# Refining a minibinder against a DUF1318 protein

The target is a DUF1318 domain-containing protein from Enterobacterales. Its binding site is mostly helical, with hydrophobic side chains lying among polar and positively charged ones.

Target sequence: MKAIYAGITAFFLLFSSASWALTLQDAKRQGLVGETLSGYLAPVNESAQAKEFADKINQARLEQYKKVAEQNGLRTEDVAKMAGKKLIDRAPSGEYVKGINGLWLKK

Starting binder, 72 residues: QNIITILKKIAEFIENKVQDIFMKKLGLEDEDGEIFGGEESDSDPEEVLFLFNIYKFLEYIISILSKIEANQ

Co-folded model of the target and the binder:
């Protein structure tokens, strides 16, 4: 009886940890994070979830911006800013973007 | 008045297309338009630099047209 419960518990833990990872598209749609002119995500609120999510994505973005900039003789900052402007311009209705004045705008 | 607004809209349209080409050539965008889904870039650095310079020129033109429009 107890071994069966341990197996069932382990099975649920395995499915729980794998099955509800948040995608970038979902995080933006939910208003957890938003695009900025710098090319990096910012948390829309002060939640730890939003900060951790933004930090993870921003680390990956920094690596890609740096790689692209080095391969093409550009500054990382310039690549990032161009991407940021494009991401803001194309953000769909209902997503948050952070404007030049540092204030959030819901698209 | 109308002509300044039209020129600004044309410049913004061209800038948007240049940004699309730039993002795709740099592998910053996948087929669905998401960042970080793109494949590794295979672009010519001279072409990328040219596109970046065109983008900067368009930003400058749009800035001027916006100032003229605001001062009407």
């Amino acid at each position: 009886m107890k071994a069966i419960y341990a197996g069932i518990t382990a099975f649920f833990l395995l499915f729980s940890s794998a099955s509800w990872a948040l995608t970038l598209q979902d995080a933006k749609r939910q208003g957890l994070v938003g695009e900025t002119l710098s090319g990096y995500l910012a948390p829309v609120n002060e939640s730890a979830q939003a900060k951790e999510f933004a930090d993870k994505i921003n680390q990956a973005r920094l690596e890609q911006y740096k790689k692209v900039a080095e391969q093409n003789g550009l500054r990382t900052e310039d690549v990032a800013k161009m991407a940021g402007k494009k991401l803001i311009d194309r953000a769909p209705s209902g997503e948050y973007v952070k404007g030049i004045n540092g204030l959030w705008l819901k698209k | 008045q109308n002509i300044i607004t039209i020129l600004k809209k044309i410049a913004e349209f061209i800038e948007n297309k240049v940004q699309d080409i730039f993002m795709k050539k740099l592998g910053l965008e996948d087929e669905d338009g998401e960042i970080f889904g793109g494949e590794e870039s295979d672009s010519d650095p001279e072409e990328v630099l040219f596109l970046f310079n065109i983008y900067k020129f368009l930003e400058y033109i749009i800035s001027i047209l916006s100032k003229i429009e605001a001062n009407q």

The binder meets this site with two helices and the long loop between them. Each round edits the running best and is compared with it. Every structure and outcome here is computed, and none rests on a binding measurement.

## Round 1: L26G+E40N+L49Q

Binder Leu26, in helix 1, rests on target Val68. Loop residue Glu40 forms a salt bridge with target Lys67, and Leu49, in binder helix 2, grazes target Leu74. With all three replaced, predicted affinity falls. The model cannot place the variant reliably. Losing the leucine contact or the charge pair could matter, but no edit can be singled out.

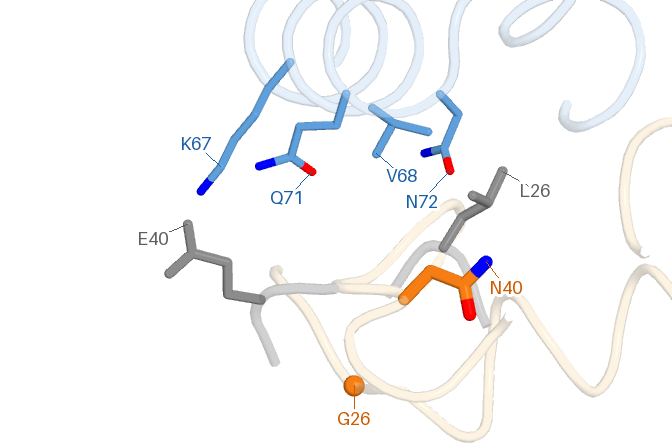
L26G and E40N are laid onto the earlier pose, with old side chains gray, new ones orange, and target Lys67, Val68, Gln71 and Asn72 blue. Dashes in these pictures mark polar contacts in a single prediction; the text follows the consensus of the predictions, so the two can differ.

## Round 2: F22M

Binder Phe22, in helix 1, lies against target Leu74 and Met82. The methionine variant is predicted to bind more tightly and becomes the running best. Met22 keeps only the Met82 contact, but binder Gln19 gains a hydrogen bond to that residue's backbone, and binder Leu26 reaches target Asn72. A slimmer, flexible side chain may let the helix settle more comfortably.

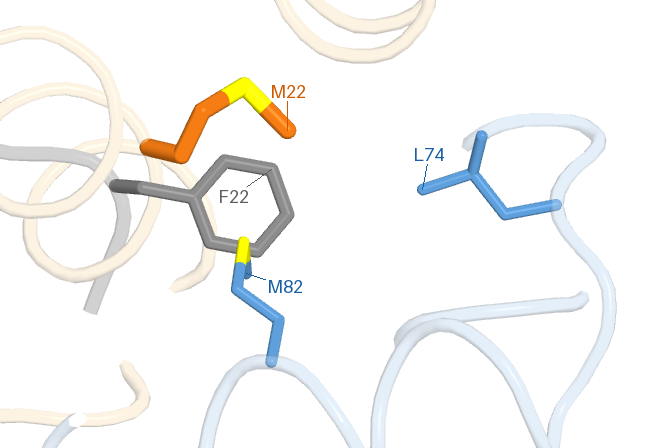
F22M is shown with target Leu74 and Met82.

## Round 3: L28M

Leu28, in the binder's loop, contacts target Gln64, Tyr65 and Val68. Methionine here is expected to enhance affinity, and the edit is carried forward.

The binder shifts, bringing Met28 against target Arg61 and Tyr65, with a backbone hydrogen bond to target Arg90. Binder Met22 moves from target Met82 to Leu74 and Val79, while binder Val18 takes up Met82. The contacts gained in round 2 disappear. The longer, unbranched side chain probably favors this new seating.

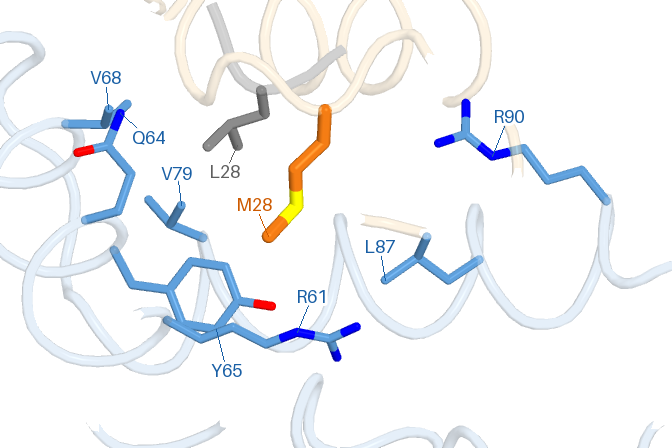
L28M is shown among target residues including Arg61, Gln64, Tyr65, Val68 and Arg90.

## Round 4: G37E

Binder Gly37, in the loop, only brushes target Gln64. Glutamate is predicted to be harmless but brings no gain, so it is not kept. Glu37 finds no lasting partner, and binder Glu39 loses a salt bridge to target Lys67, which suggests that this bridge contributes little.

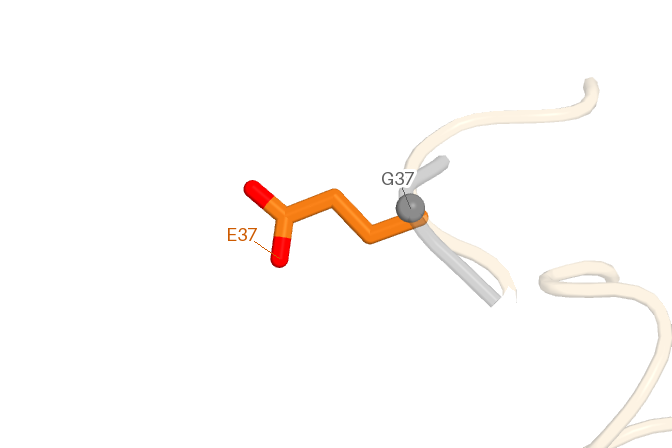
G37E is shown with no target residue near enough to draw.

## Round 5: E15D

Binder Glu15, in helix 1, lies along target Lys85 and forms a salt bridge with it. With aspartate, predicted affinity falls sharply. Asp15 has the same charge but is one carbon shorter, and it hardly reaches the lysine. The binder shifts, losing the round 3 contacts of its Val18 and Met22. Charge apparently needs enough reach to be useful.

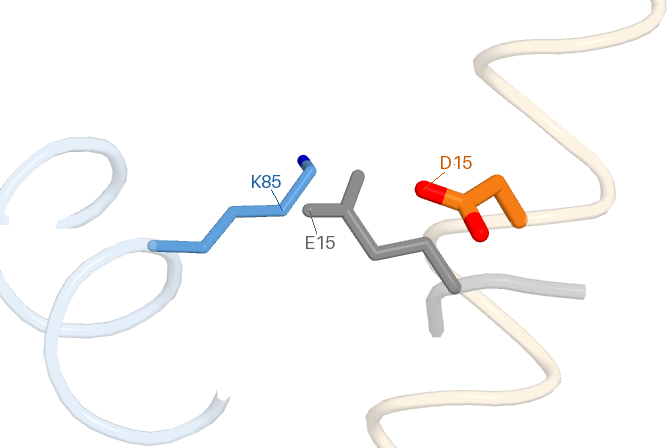
E15D is shown beside target Lys85, with the old binder laid onto the new pose.

## Round 6: E29I

Binder Glu29, in the loop, makes a backbone hydrogen bond to target Arg90. The isoleucine variant is predicted to bind much more weakly. That bond disappears and the binder shifts, with new hydrogen bonds to target Lys86 failing to compensate. A side chain can influence a backbone contact: branched isoleucine may reshape the loop, and it also removes a negative charge near the arginine.

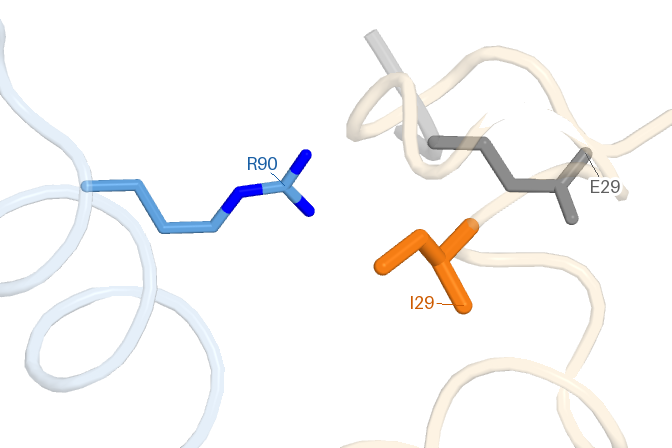
E29I is shown with target Arg90.

## Round 7: E15L

Binder Glu15, the salt-bridge partner of target Lys85, now becomes leucine. The edit is expected to reduce affinity greatly. Leu15 still touches the lysine but cannot pair with its charge, and binder Met22 slides back to target Met82. Nonpolar contact alone seems insufficient here.

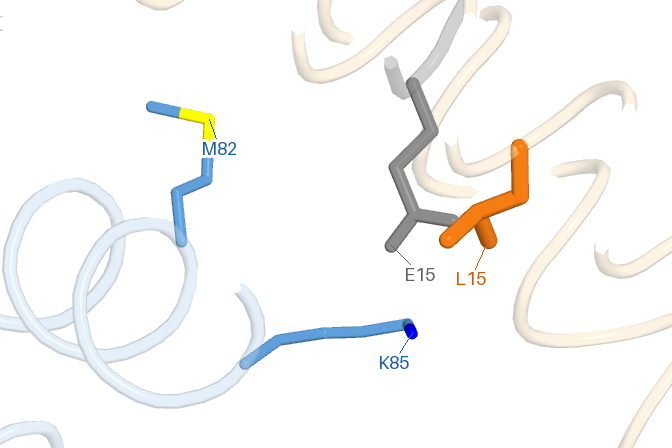
E15L is shown with target Met82 and Lys85.

## Round 8: K25T+D32W+P45S

Binder Lys25, in helix 1, touches target Val68 and hydrogen-bonds to target Asn72, which binder Pro45 in helix 2 also contacts. The loop's Asp32 meets target Gln25 and makes a backbone hydrogen bond to target Lys28. The triple variant is far less likely to bind, by the model. No dependable placement emerges. Shortening the lysine, adding a bulky ring or losing proline's rigidity could each contribute.

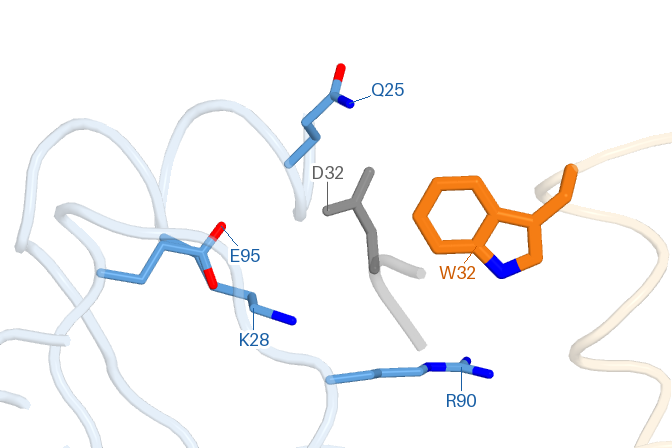
D32W is laid onto the earlier pose near target Gln25, Lys28, Arg90 and Glu95.

## Round 9: M23W

Binder Met23, in helix 1, nestles against target Ala83, Lys86 and Leu87. Tryptophan is predicted to be very harmful. It retains Ala83 and Lys86 but loses Leu87, and the binder leaves its round 3 seating. The rigid double ring is probably too bulky for this spot.

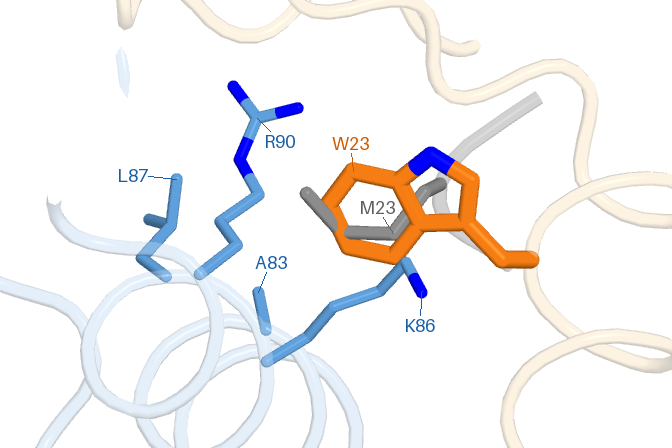
M23W is shown with target Ala83, Lys86, Leu87 and Arg90.

## Round 10: M22G

Binder Met22 sits against target Leu74 and Val79. When glycine replaces it, predicted affinity falls steeply. The model finds no convincing arrangement for the complex. Glycine leaves nothing to cover this hydrophobic patch and may also loosen helix 1.

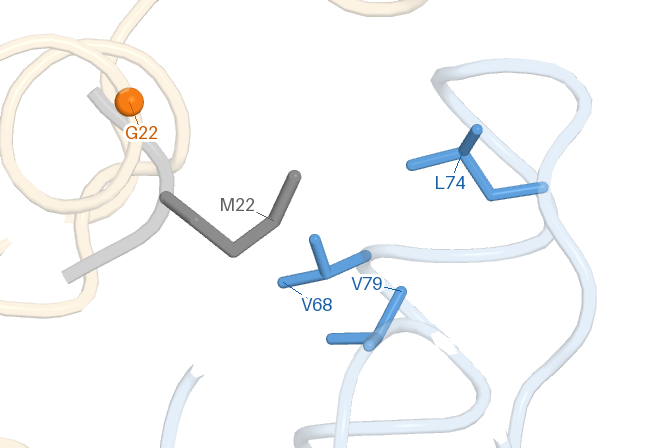
M22G is shown with target Val68, Leu74 and Val79.

## Round 11: V48A

Binder Val48, in helix 2, touches target Asn72. The alanine variant is predicted to bind far more weakly. Ala48 still reaches the asparagine, yet the pose shifts and binder Met22 leaves target Leu74 and Val79. Valine's extra bulk may brace the binder, although the local contact does not explain so large an effect.

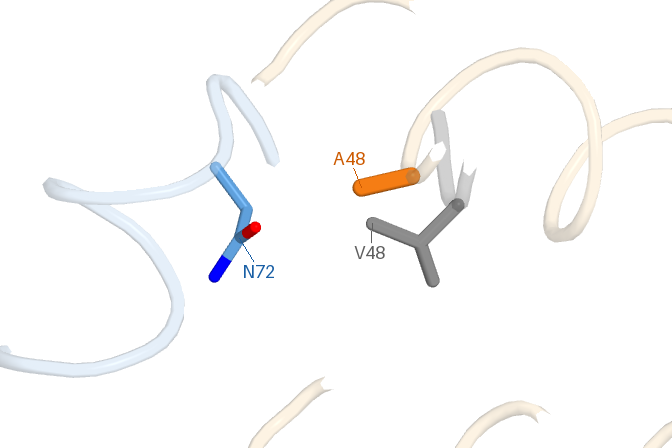
V48A is shown beside target Asn72.

## Round 12: G37T

Binder Gly37, with its glancing contact to target Gln64, now becomes threonine. This is expected to reduce affinity substantially. Thr37 makes no stable contact, and the binder shifts. Since glutamate is tolerated, glycine itself is not essential. Threonine's branching close to the backbone may instead restrict the loop's shape.

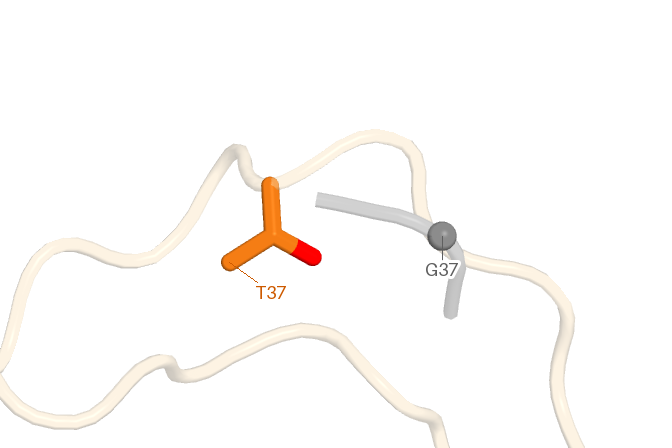
G37T is shown with the old binder laid onto the new pose and no target residue close enough to draw.

## Round 13: M23S

Serine replaces binder Met23, which contacts target Ala83, Lys86 and Leu87. The variant is much less likely to bind, by the model. Ser23 merely skims Lys86, while binder Met28 leaves target Arg61 for Ala83 and Lys86, as if filling the vacancy. Together with round 9, this suggests that position 23 needs a hydrophobic side chain of moderate size.

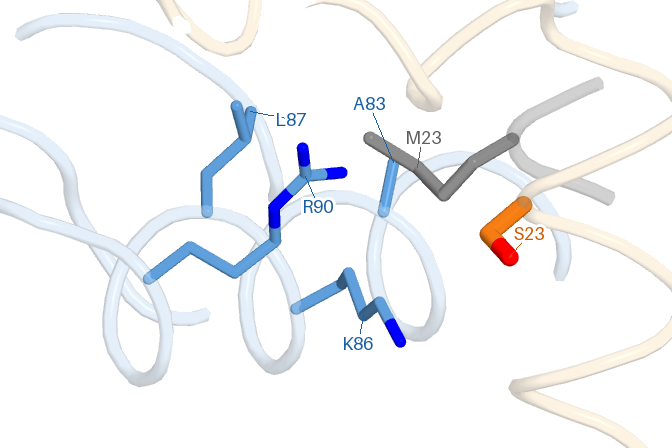
M23S is shown with target Ala83, Lys86, Leu87 and Arg90.

## Round 14: E15A

Binder Glu15, paired with target Lys85, is changed to alanine. Predicted affinity falls a long way. Ala15 has no persistent target contact, and the pose shifts again. All three replacements at this position point to a need for both glutamate's length and its charge.

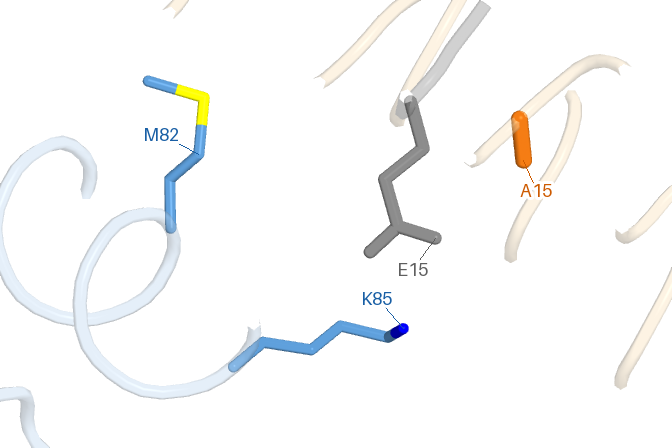
E15A is shown with target Met82 and Lys85.

## Round 15: Q19L

Binder Gln19, in helix 1, leans on target Lys86. The leucine variant is predicted to bind more weakly. Leu19 contacts target Met82 and Lys85 instead, and binder Val18 loses its hold on Met82. Polar glutamine may suit this lysine-lined edge better, while leucine may compete with its neighbors for the methionine.

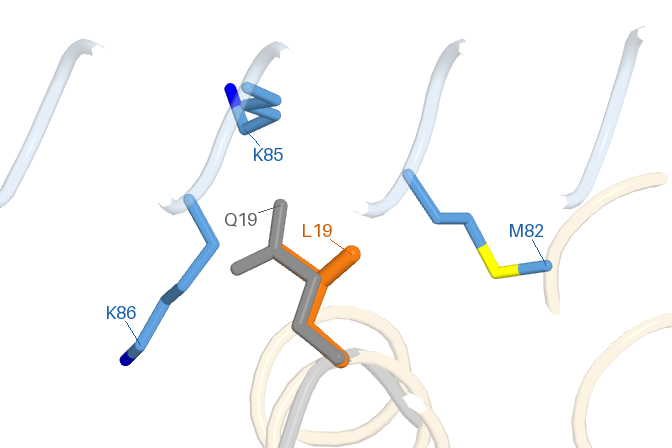
Q19L is shown with target Met82, Lys85 and Lys86.

## Round 16: F36K

Binder Phe36, in the loop, touches target Ala60, Arg61 and Gln64 in the starting design, but has no steady partner in the running best. Lysine is predicted to be helpful and joins F22M+L28M. Lys36 has no regular partner either, and binder Glu34 loses touch with target Leu24, so the contacts do not explain the gain. A charged residue may simply suit an exposed position better than an aromatic ring.

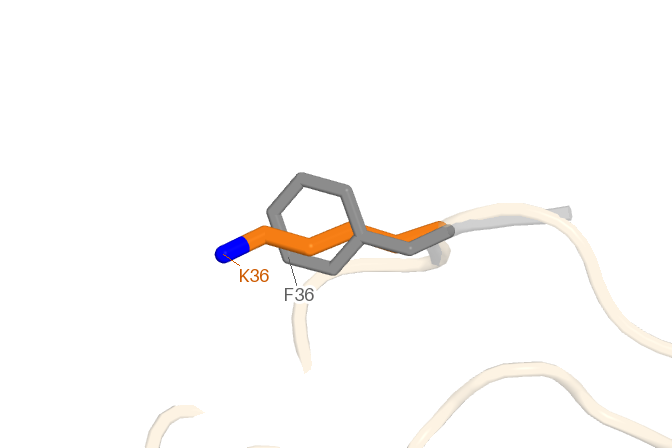
F36K is shown with no target residue within drawing range.

## Round 17: M22L+D30G+E31P

Binder Met22 contacts target Leu74 and Val79. In the loop, Asp30 makes a backbone hydrogen bond to target Arg90, and Glu31 grazes target Lys28, Leu87 and Arg90. With the three edits together, predicted affinity rises, and all are kept.

Leu22 contacts target Leu74 and Met82, Gly30 preserves the backbone bond, and Pro31 stays at the margin. Binder Ile35 gains a contact with target Ala60. Leucine favors helices, and glycine followed by proline may help the loop turn, but their contributions cannot be separated.

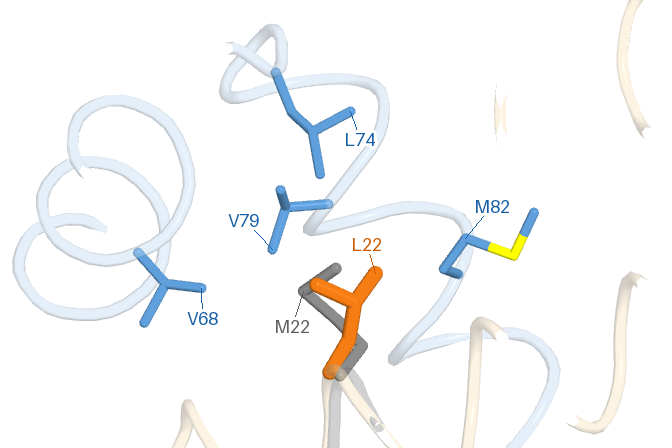
M22L is shown with target Val68, Leu74, Val79 and Met82.

## The final design

The best design overall comes from round 17 and carries F22L+L28M+D30G+E31P+F36K relative to the start. It is predicted to bind far more tightly than the starting binder, and its interface is modelled with confidence.

Final sequence: QNIITILKKIAEFIENKVQDILMKKLGMEGPDGEIKGGEESDSDPEEVLFLFNIYKFLEYIISILSKIEANQ

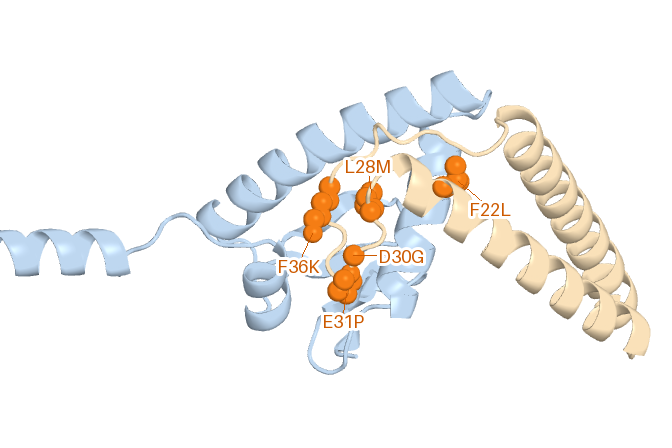
The final complex is shown with the target pale blue, the binder pale orange, and side chains that differ from the start as orange spheres.

## What this target wants

The predictions favor a helix that lays medium-sized hydrophobic side chains across the site. Binder position 22 suits methionine or leucine near target Leu74, and position 23 suits methionine against target Ala83, Lys86 and Leu87. Along the charged edge, binder Glu15 reaches target Lys85, while binder Gln19 and Asp20 meet target Lys86, although Asp20 is untested.

In the loop, the model favors binder Met28 against target Arg61 and Tyr65, with the backbone of positions 28 to 30 hydrogen-bonding to target Arg90. It prefers lysine to phenylalanine at binder position 36, and valine to alanine at position 48 in helix 2.

The predictions argue against removing the side chain at binder position 22, placing very large or small polar residues at 23, shortening or neutralizing Glu15, and putting leucine at 19. They also disfavor isoleucine at 29 and threonine at 37, both of which branch close to the loop's backbone.